Scientist: The target is a GTP pyrophosphokinase from the Terrabacteria group, possibly one domain of it: MIYTTLTKEALKIAYEAHKEQLDKSGLPYIFHPFYLASKMKGEYSICVALLHGVVEDSNYTINDLIGAGFLLEVIEAIRMLIYSKDSLYFDYIKEIKNNMLAAIVKIEDLKHNSDLTRLNQITIRG

The starting antibody Fv is: VH: QVQLVESGGGVVQPGRSLRLSCASSGFTFSSYEMHWVRQPPGKGLEWVAFIRFDGDKKYYSDSVKGRFTISRDNSKNTVYLQMNSLRAEDTALYYCARDTIDKSGYVYFDYWGQGTLVTVSS VL: EIVLTQSPSSLSASVQDRVTITCRASQVISKNLAWFQQKPGKAPKLLIYAASTLQSGVPSRFRGSGSGTDFTLTISSLQPEDFATYYCQQTLKFPFTFGGGTKVDIK

Folding the sequences together gives this model.
């Protein structure tokens, strides 16, 4: 992972936002954005990966990201990921395809969420 | 019915201080970020300051940084602007404005007060 | 800081004319732009946010367009109550700067 002033700031924000959160398997949720960031090859995609859940899953706001100095490309990608959750699946896919940073992060997000090796065993309930 | 009411304006000499208040009602004040915007007589709008919903972060325009302090008291639904070392160029109508973010994450100022006039004259 | 240049600075138009006001940003701001109407002695009123989204309660004759650096506010059929000054504002970076305003006079 590339360490720049912005990726370090994104990493601190993601840690503070998620440090007490757990994933579905009971593991620290912060491993998810860190794992996604490890798959990213550029400063902007690392920032988007680290920050993609911060606004919707914590008390951080878009104004916090603006105030921290994140660039237009990063903020727009994060908006795309937030906005698409409220849309129909087809509209969601169209919006993601229009933003390369959002698309790259979403692809890795879907891969990581479907990785059965990090989930508890699948529970069959009657 | 969202309402914002500014008060505390007046006529003061250069170098003096003044404290503005903006009382709010009709919404959950502690959930909203707030701004001050000023307008010199006959001129355009100038953004002045921002305060986070919990008071934890504050940002200022360069023209007021180090002289003005924004604050809030969420128990009184009020935002404040402490204006120190006032100058003639600070003469303006001062508005408070509510920041909101739509579900697509875009920021906008949906409600404004009617303003309170600050006149700094030597 | 991001500078917004509005043009024209003033215009005169007749009732039912189509009026177009432009706002140009000194750097790319995507859709991080709002339009306000201000009548004499009144606070600004939000018309449009996110460049093209009409605020609730604003008449449909107001339309915002553009993305990036060049933005337009259009009033499709000017009404007597539209006599006002119009401001654009960017919301990408602090300070959230405003344009210099466009005064619309009804003839």
């Amino acid at each position: 992972m590339i360490y720049t002033t912005l990726t370090k700031e994104a990493l601190k924000i993601a840690y503070e936002a998620h440090k007490e959160q757990l994933d579905k398997s009971g593991l620290p949720y912060i491993f998810h954005p860190f794992y996604l960031a490890s798959k990213m090859k550029g400063e902007y995609s690392i920032c988007v990966a680290l920050l993609h859940g911060v606004v919707e899953d914590s008390n951080y706001t878009i104004n916090d990201l603006i105030g921290a100095g994140f660039l237009l490309e990063v903020i727009e990608a994060i908006r795309m990921l937030i906005y698409s959750k409220d849309s129909l699946y087809f509209d969601y896919i169209k919006e993601i395809k229009n933003n390369m940073l959002a698309a790259i992060v979403k692809i890795e997000d879907l891969k990581h969420n479907s990785d059965l090796t990090r989930l508890n065993q699948i529970t069959i309930r009657g | 019915q969202v309402q914002l009411v500014e008060s505390g304006g007046g006529v003061v000499q250069p170098g003096r201080s003044l404290r503005l208040s903006c009382a709010s009602s009709g919404f959950t004040f502690s959930s909203y970020e707030m701004h001050w915007v000023r307008q010199p007589p006959g001129k355009g709008l100038e953004w002045v300051a921002f305060i986070r919903f919990d008071g934890d972060k504050k940002y200022y325009s360069d023209s007021v940084k180090g002289r003005f302090t924004i604050s809030r008291d969420n128990s009184k639904n009020t935002v404040y602007l402490q204006m120190n070392s006032l100058r003639a160029e600070d003469t303006a109508l001062y508005y408070c404005a509510r920041d909101t973010i739509d579900k697509s994450g875009y920021v906008y100022f949906d409600y404004w007060g009617q303003g309170t006039l600050v006149t700094v004259s030597s | 800081e991001i500078v917004l240049t509005q043009s024209p600075s003033s215009l005169s138009a007749s009732v039912q004319d189509r009026v177009t006001i432009t706002c140009r940003a000194s750097q790319v701001i995507s859709k991080n732009l709002a339009w306000f109407q201000q009548k004499p002695g009144k606070a600004p009123k939000l018309l449009i946010y996110a460049a093209s989204t009409l605020q609730s309660g604003v008449p449909s004759r107001f339309r915002g367009s553009g993305s990036g650096t060049d933005f337009t506010l259009t009033i499709s059929s000017l009404q007597p109550e539209d006599f006002a000054t119009y401001y654009c504002q960017q919301t990408l970076k602090f300070p959230f700067t405003f344009g210099g305003g466009t005064k619309v006079d009804i003839k």

How does it sit?

Colleague: These structures and binding effects are model predictions, so experiments might disagree. Numbering is sequential along each chain; HC and LC mark the antibody's heavy and light chains, and unmarked residues are the target's.

HC Glu33, HC Phe50 and HC Asp99 gather around Asn63, while HC Arg52 forms a salt bridge with Asp64. The third HC loop reaches Glu76 and Arg79, and the LC covers hydrophobic Ile66 and Leu72.

Scientist: What does tyrosine in place of HC Phe53 do?

Colleague: It is predicted to destabilize the complex greatly. The ring still rests against Asn59 and Thr61 and gains a hydrogen bond to the Asn59 backbone, but HC Arg52 loses its own bond there. That trade hardly explains so large a penalty.

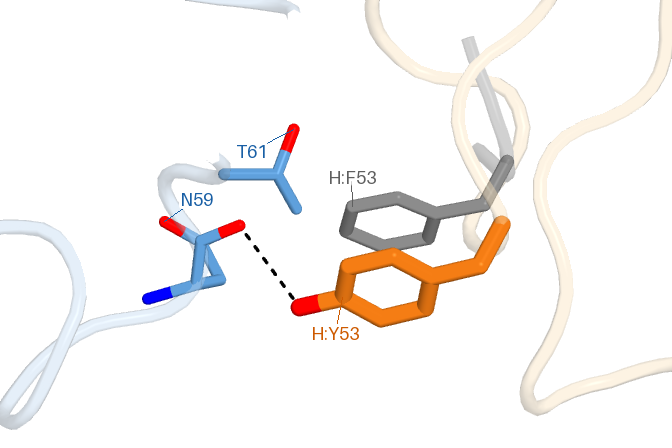
Tyrosine in place of HC Phe53 near Asn59 and Thr61, with the old side chain gray, the new orange and target residues blue. Here and below, any dashes link polar atoms that lie close in one sampled model; the description keeps to bonds found in a majority of the models.

Scientist: And arginine in place of HC Tyr106?

Colleague: Predicted binding is weaker. A salt bridge replaces the hydrogen bond to Glu76, but the new positive charge lies beside Arg79, which probably repels it.

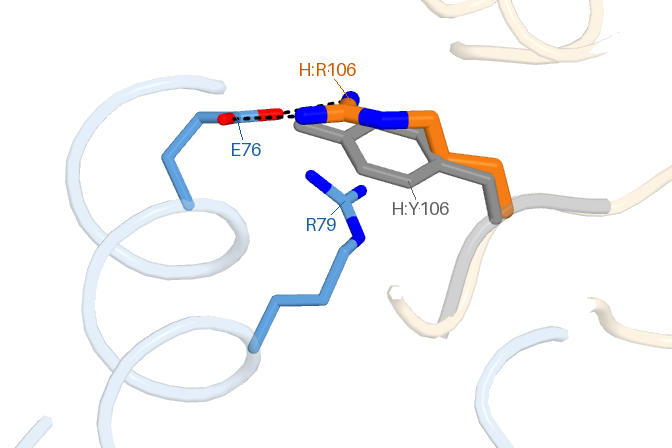
Arginine in place of HC Tyr106, with Glu76 and Arg79.

Scientist: What about aspartate in place of HC Glu33?

Colleague: This is predicted to bind more tightly and becomes the parent. The shorter side chain gives up Thr61 but keeps its hydrogen bond to Asn63. Its charge no longer sits close to Asp64, which likely eases repulsion.

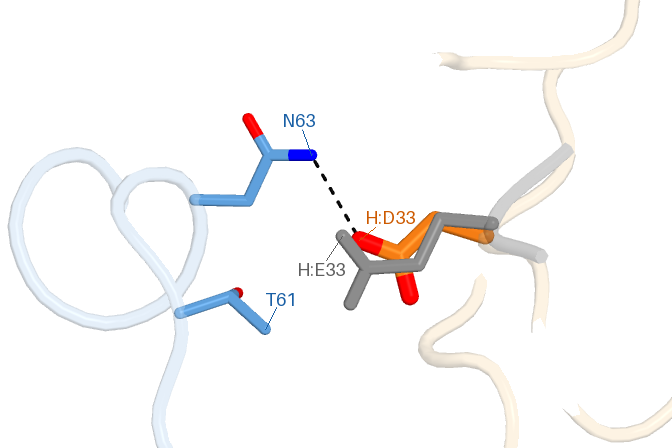
Aspartate in place of HC Glu33, with Thr61 and Asn63.

Scientist: Leucine in place of HC Ile101?

Colleague: The replacement is predicted to destabilize the complex. In the parent, isoleucine lies against Ile62, whereas leucine finds no lasting contact. The two are equal in size, so branching may matter.

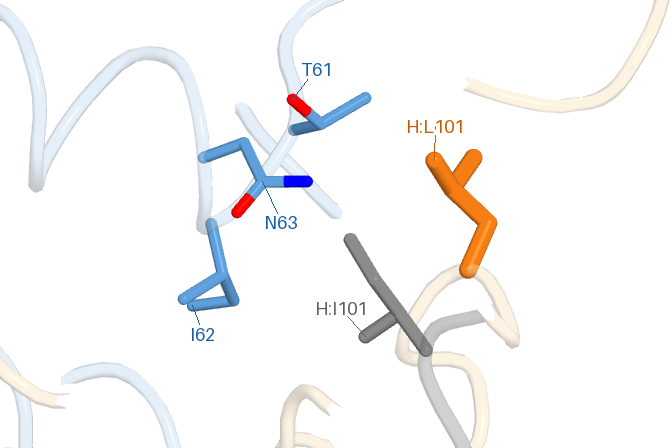
Leucine in place of HC Ile101, with Thr61, Ile62 and Asn63.

Scientist: How does lysine in place of HC Ser104 fare?

Colleague: It is predicted to stabilize the complex and is carried forward. Serine only grazes Arg79 and Tyr83; lysine brushes Arg79, Ile82 and Glu95, while HC Ile101 gains contact with Thr61. Attraction to Glu95 may help, though such faint contacts settle little.

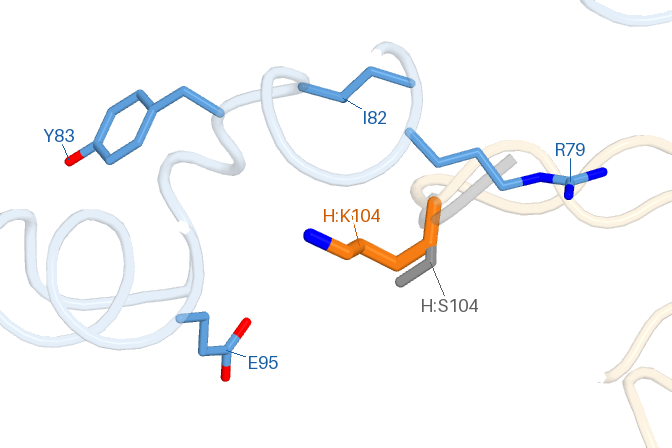
Lysine in place of HC Ser104, with Arg79, Ile82, Tyr83 and Glu95.

Scientist: Suppose a round combines tyrosine in place of HC Phe53, serine in place of HC Ile101 and valine in place of HC Lys104?

Colleague: That design is predicted to bind much more weakly. Valine meets Tyr83, serine loses isoleucine's contact with Thr61, and tyrosine again takes over the Asn59 backbone bond. Hydrogen bonds from HC Tyr59 to Gly67 and LC Ser30 to Glu76 also disappear. No single replacement can be blamed.

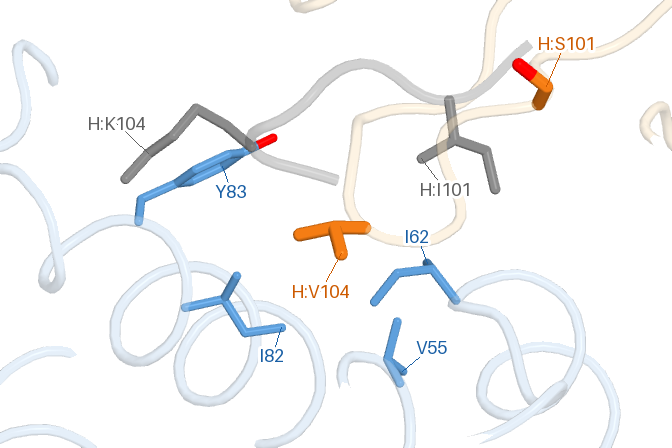
Valine in place of HC Lys104 and serine in place of HC Ile101 near Val55, Ile62, Ile82 and Tyr83, with the parent overlaid on the new pose.

Scientist: Glutamate in place of HC Tyr106?

Colleague: Predicted binding weakens sharply. Tyrosine lies against Arg79, while glutamate scarcely reaches it despite the opposite charge. Both charged replacements lose here, suggesting that the ring's packing matters.

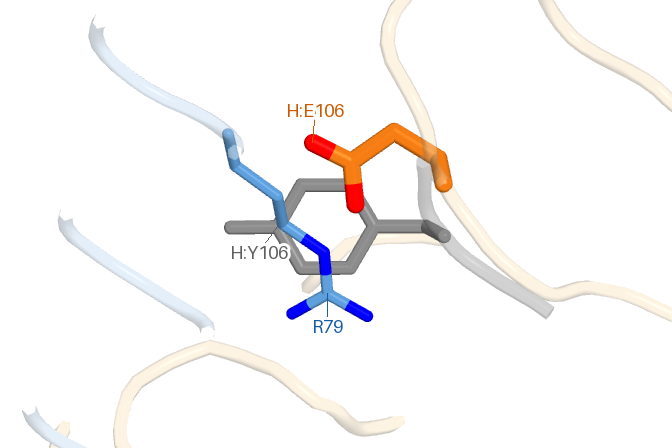
Glutamate in place of HC Tyr106, with Arg79.

Scientist: What of tyrosine in place of HC Phe53, with serine in place of both HC Asp54 and LC Leu92?

Colleague: Together they are predicted to stabilize the complex, and all three enter the parent. Tyrosine bonds to the Asn59 backbone at the expense of HC Arg52, and HC position 54 has no lasting contact either way. The LC serine only skims Leu72, where leucine packed, while LC Asn32 gains a hydrogen bond to Glu76. Tyrosine alone was unfavorable in the starting design, so context seems important, but the credit cannot be divided.

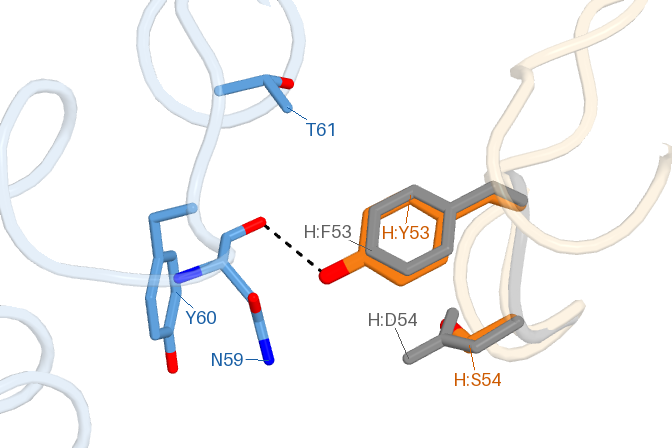
Tyrosine in place of HC Phe53 and serine in place of HC Asp54, with Asn59, Tyr60 and Thr61.

Scientist: Tryptophan in place of HC Asp33?

Colleague: A large destabilization is predicted. The ring presses against Asn63 and Asp64 but lacks aspartate's hydrogen bond, and HC Lys103 loses a salt bridge to Asp86. Bulk at this polar site may shift the neighboring loops.

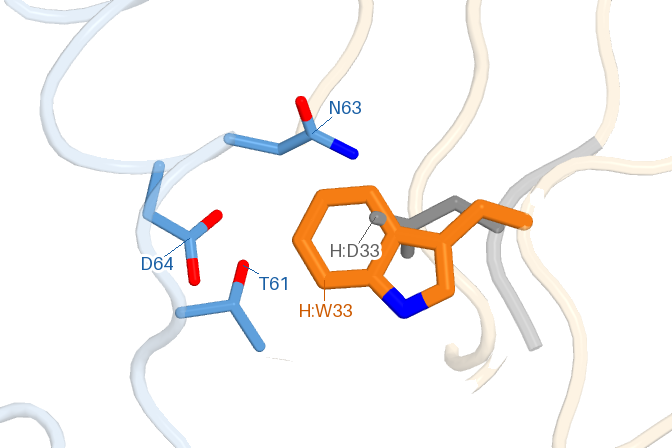
Tryptophan in place of HC Asp33, with Thr61, Asn63 and Asp64.

Scientist: And aspartate in place of LC Ser92?

Colleague: It is predicted to bind far more weakly. Serine sits at the edge of Ile66 and Leu72, a greasy patch that may tolerate charge poorly. The variant's placement is too uncertain to check that idea.

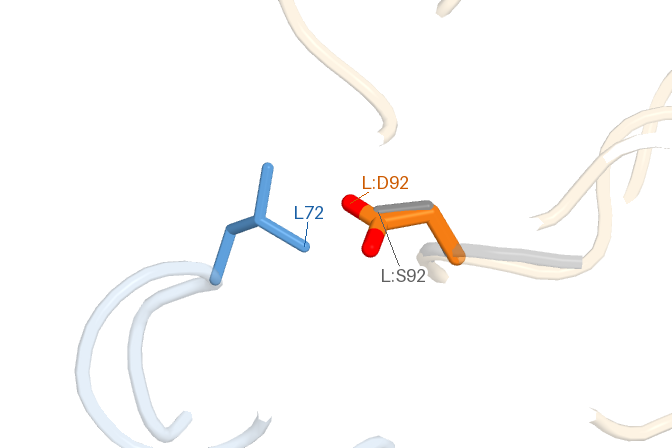
Aspartate in place of LC Ser92 near Leu72, with the variant overlaid on the parent's pose.

Scientist: How about valine in place of HC Phe50, lysine in place of LC Ser30 and glutamine in place of LC Thr91?

Colleague: The set is predicted to destabilize the complex severely. Valine loses the ring's contact with Asn63, and lysine touches Glu76 without serine's hydrogen bond. Glutamine, like threonine, just grazes Ile66. Either loss could contribute.

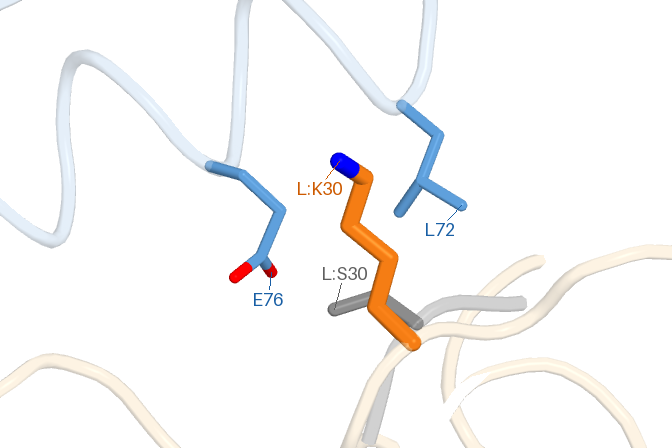
Lysine in place of LC Ser30, with Leu72 and Glu76.

Scientist: Tyrosine in place of HC Gly105?

Colleague: Much weaker binding is expected. The backbone bond to Arg79 survives and the ring reaches Tyr83, but HC Ile101, HC Lys103 and HC Lys104 lose contacts with Thr61, Asp86 and Arg79, respectively. Glycine probably allows a loop shape that serves its neighbors.

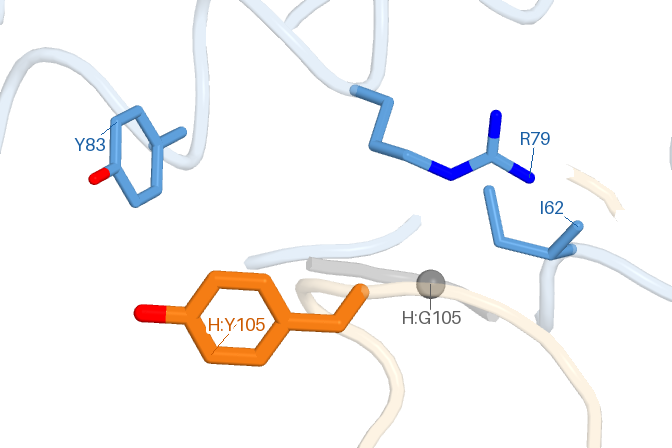
Tyrosine in place of HC Gly105, with Ile62, Arg79 and Tyr83.

Scientist: Valine in place of LC Lys93?

Colleague: Predicted binding is essentially unchanged, and the parent keeps lysine. Both side chains merely brush Ile66, so little seems to depend on the choice.

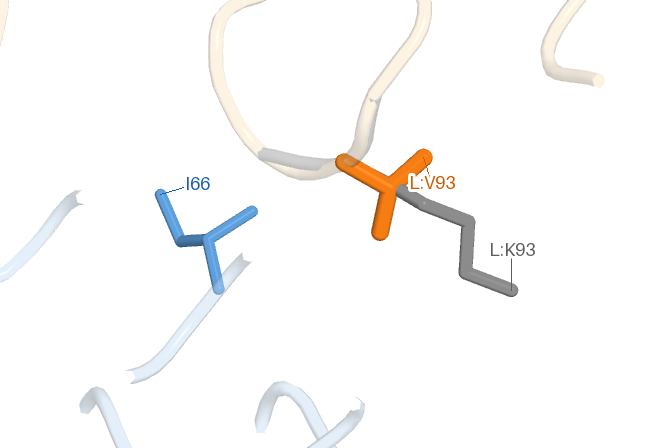
Valine in place of LC Lys93, with Ile66.

Scientist: What happens with phenylalanine in place of HC Ile101, asparagine in place of HC Lys104 and methionine in place of LC Ser30?

Colleague: The variant is predicted to bind far more weakly. In this parent, lysine hydrogen-bonds to the backbones of Arg79 and Ile82; asparagine instead leans on Tyr83. Methionine loses the bond to Glu76. Phenylalanine adds contact with Val55, but extra packing apparently cannot offset the lost bonds.

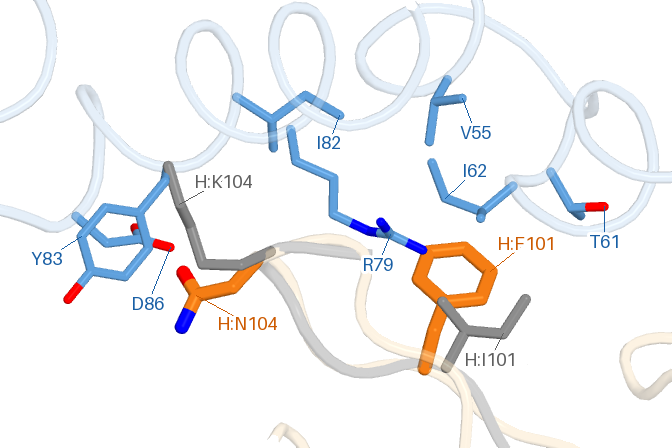
Asparagine in place of HC Lys104 and phenylalanine in place of HC Ile101, with Val55, Thr61, Arg79, Ile82 and Tyr83.

Scientist: And asparagine in place of both HC Lys104 and LC Ser30, plus histidine in place of LC Phe96?

Colleague: This round is predicted to destabilize the complex greatly. The same bonds to Arg79, Ile82 and Glu76 vanish, and the more polar histidine loses phenylalanine's contact with Ile66. Their separate costs are unknown.

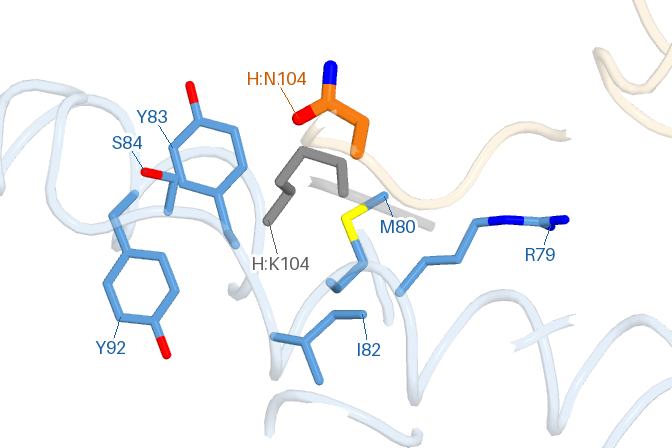
Asparagine in place of HC Lys104, with Arg79, Ile82 and Tyr83.

Scientist: Tyrosine in place of HC Val107?

Colleague: Modelled binding is much weaker. Valine hardly meets Ile62 and Asn63, whereas tyrosine packs against both and hydrogen-bonds to Thr61 and the Ile62 backbone. However, HC Ile101, HC Lys104 and LC Phe96 each lose a contact, suggesting that the ring crowds the interface.

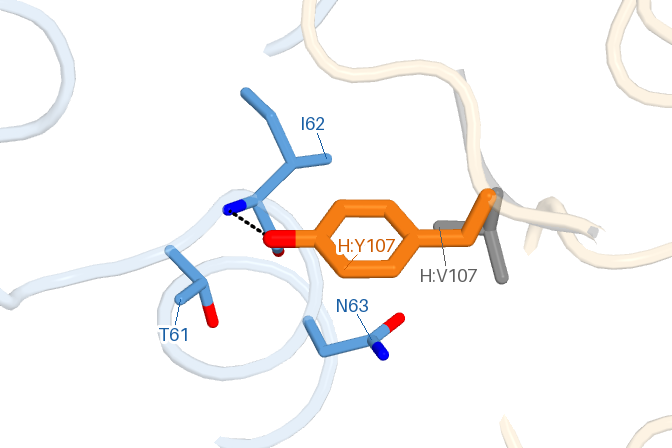
Tyrosine in place of HC Val107, with Thr61, Ile62 and Asn63.

Scientist: Which design comes out best overall?

Colleague: The parent carrying HC Asp33, HC Tyr53, HC Ser54, HC Lys104 and LC Ser92. It is predicted to bind much more tightly than the starting design, with a confidently modelled interface: VH: QVQLVESGGGVVQPGRSLRLSCASSGFTFSSYDMHWVRQPPGKGLEWVAFIRYSGDKKYYSDSVKGRFTISRDNSKNTVYLQMNSLRAEDTALYYCARDTIDKKGYVYFDYWGQGTLVTVSS VL: EIVLTQSPSSLSASVQDRVTITCRASQVISKNLAWFQQKPGKAPKLLIYAASTLQSGVPSRFRGSGSGTDFTLTISSLQPEDFATYYCQQTSKFPFTFGGGTKVDIK

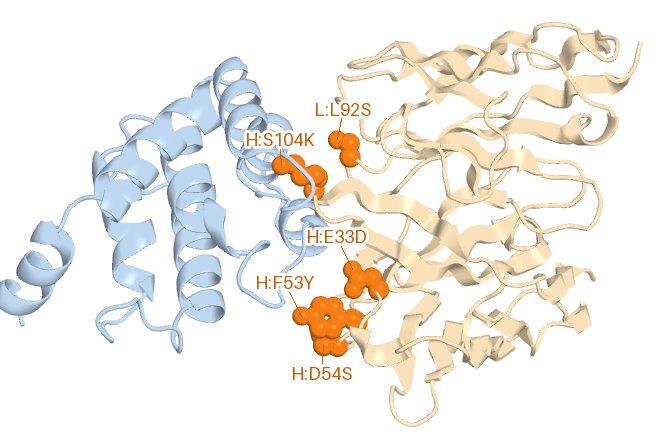
The whole final complex, with the target pale blue, the binder pale orange and side chains that differ from the start as orange spheres.

Scientist: So what does this target want from a binder?

Colleague: Around Asn63, the predictions favor short hydrogen-bonding acids, HC Asp33 and HC Asp99, beside the HC Phe50 ring, with HC Arg52 pairing with Asp64. Near Arg79 they favor a long hydrogen-bond donor at HC Lys104, a compact HC Gly105 and an aromatic HC Tyr106, while HC Lys103 reaches Asp86 and branched HC Ile101 meets Thr61. The preferred design covers Ile66 and Leu72 with hydrophobic LC Phe94, LC Phe96 and LC Val28, and bonds to Glu76 through small, polar LC Ser30 and LC Asn32, though none of these is varied alone.

The predictions disfavor large rings at HC positions 33, 105 and 107, charge at HC position 106 and aspartate at LC position 92. Here, a new contact seldom pays when it displaces several existing ones.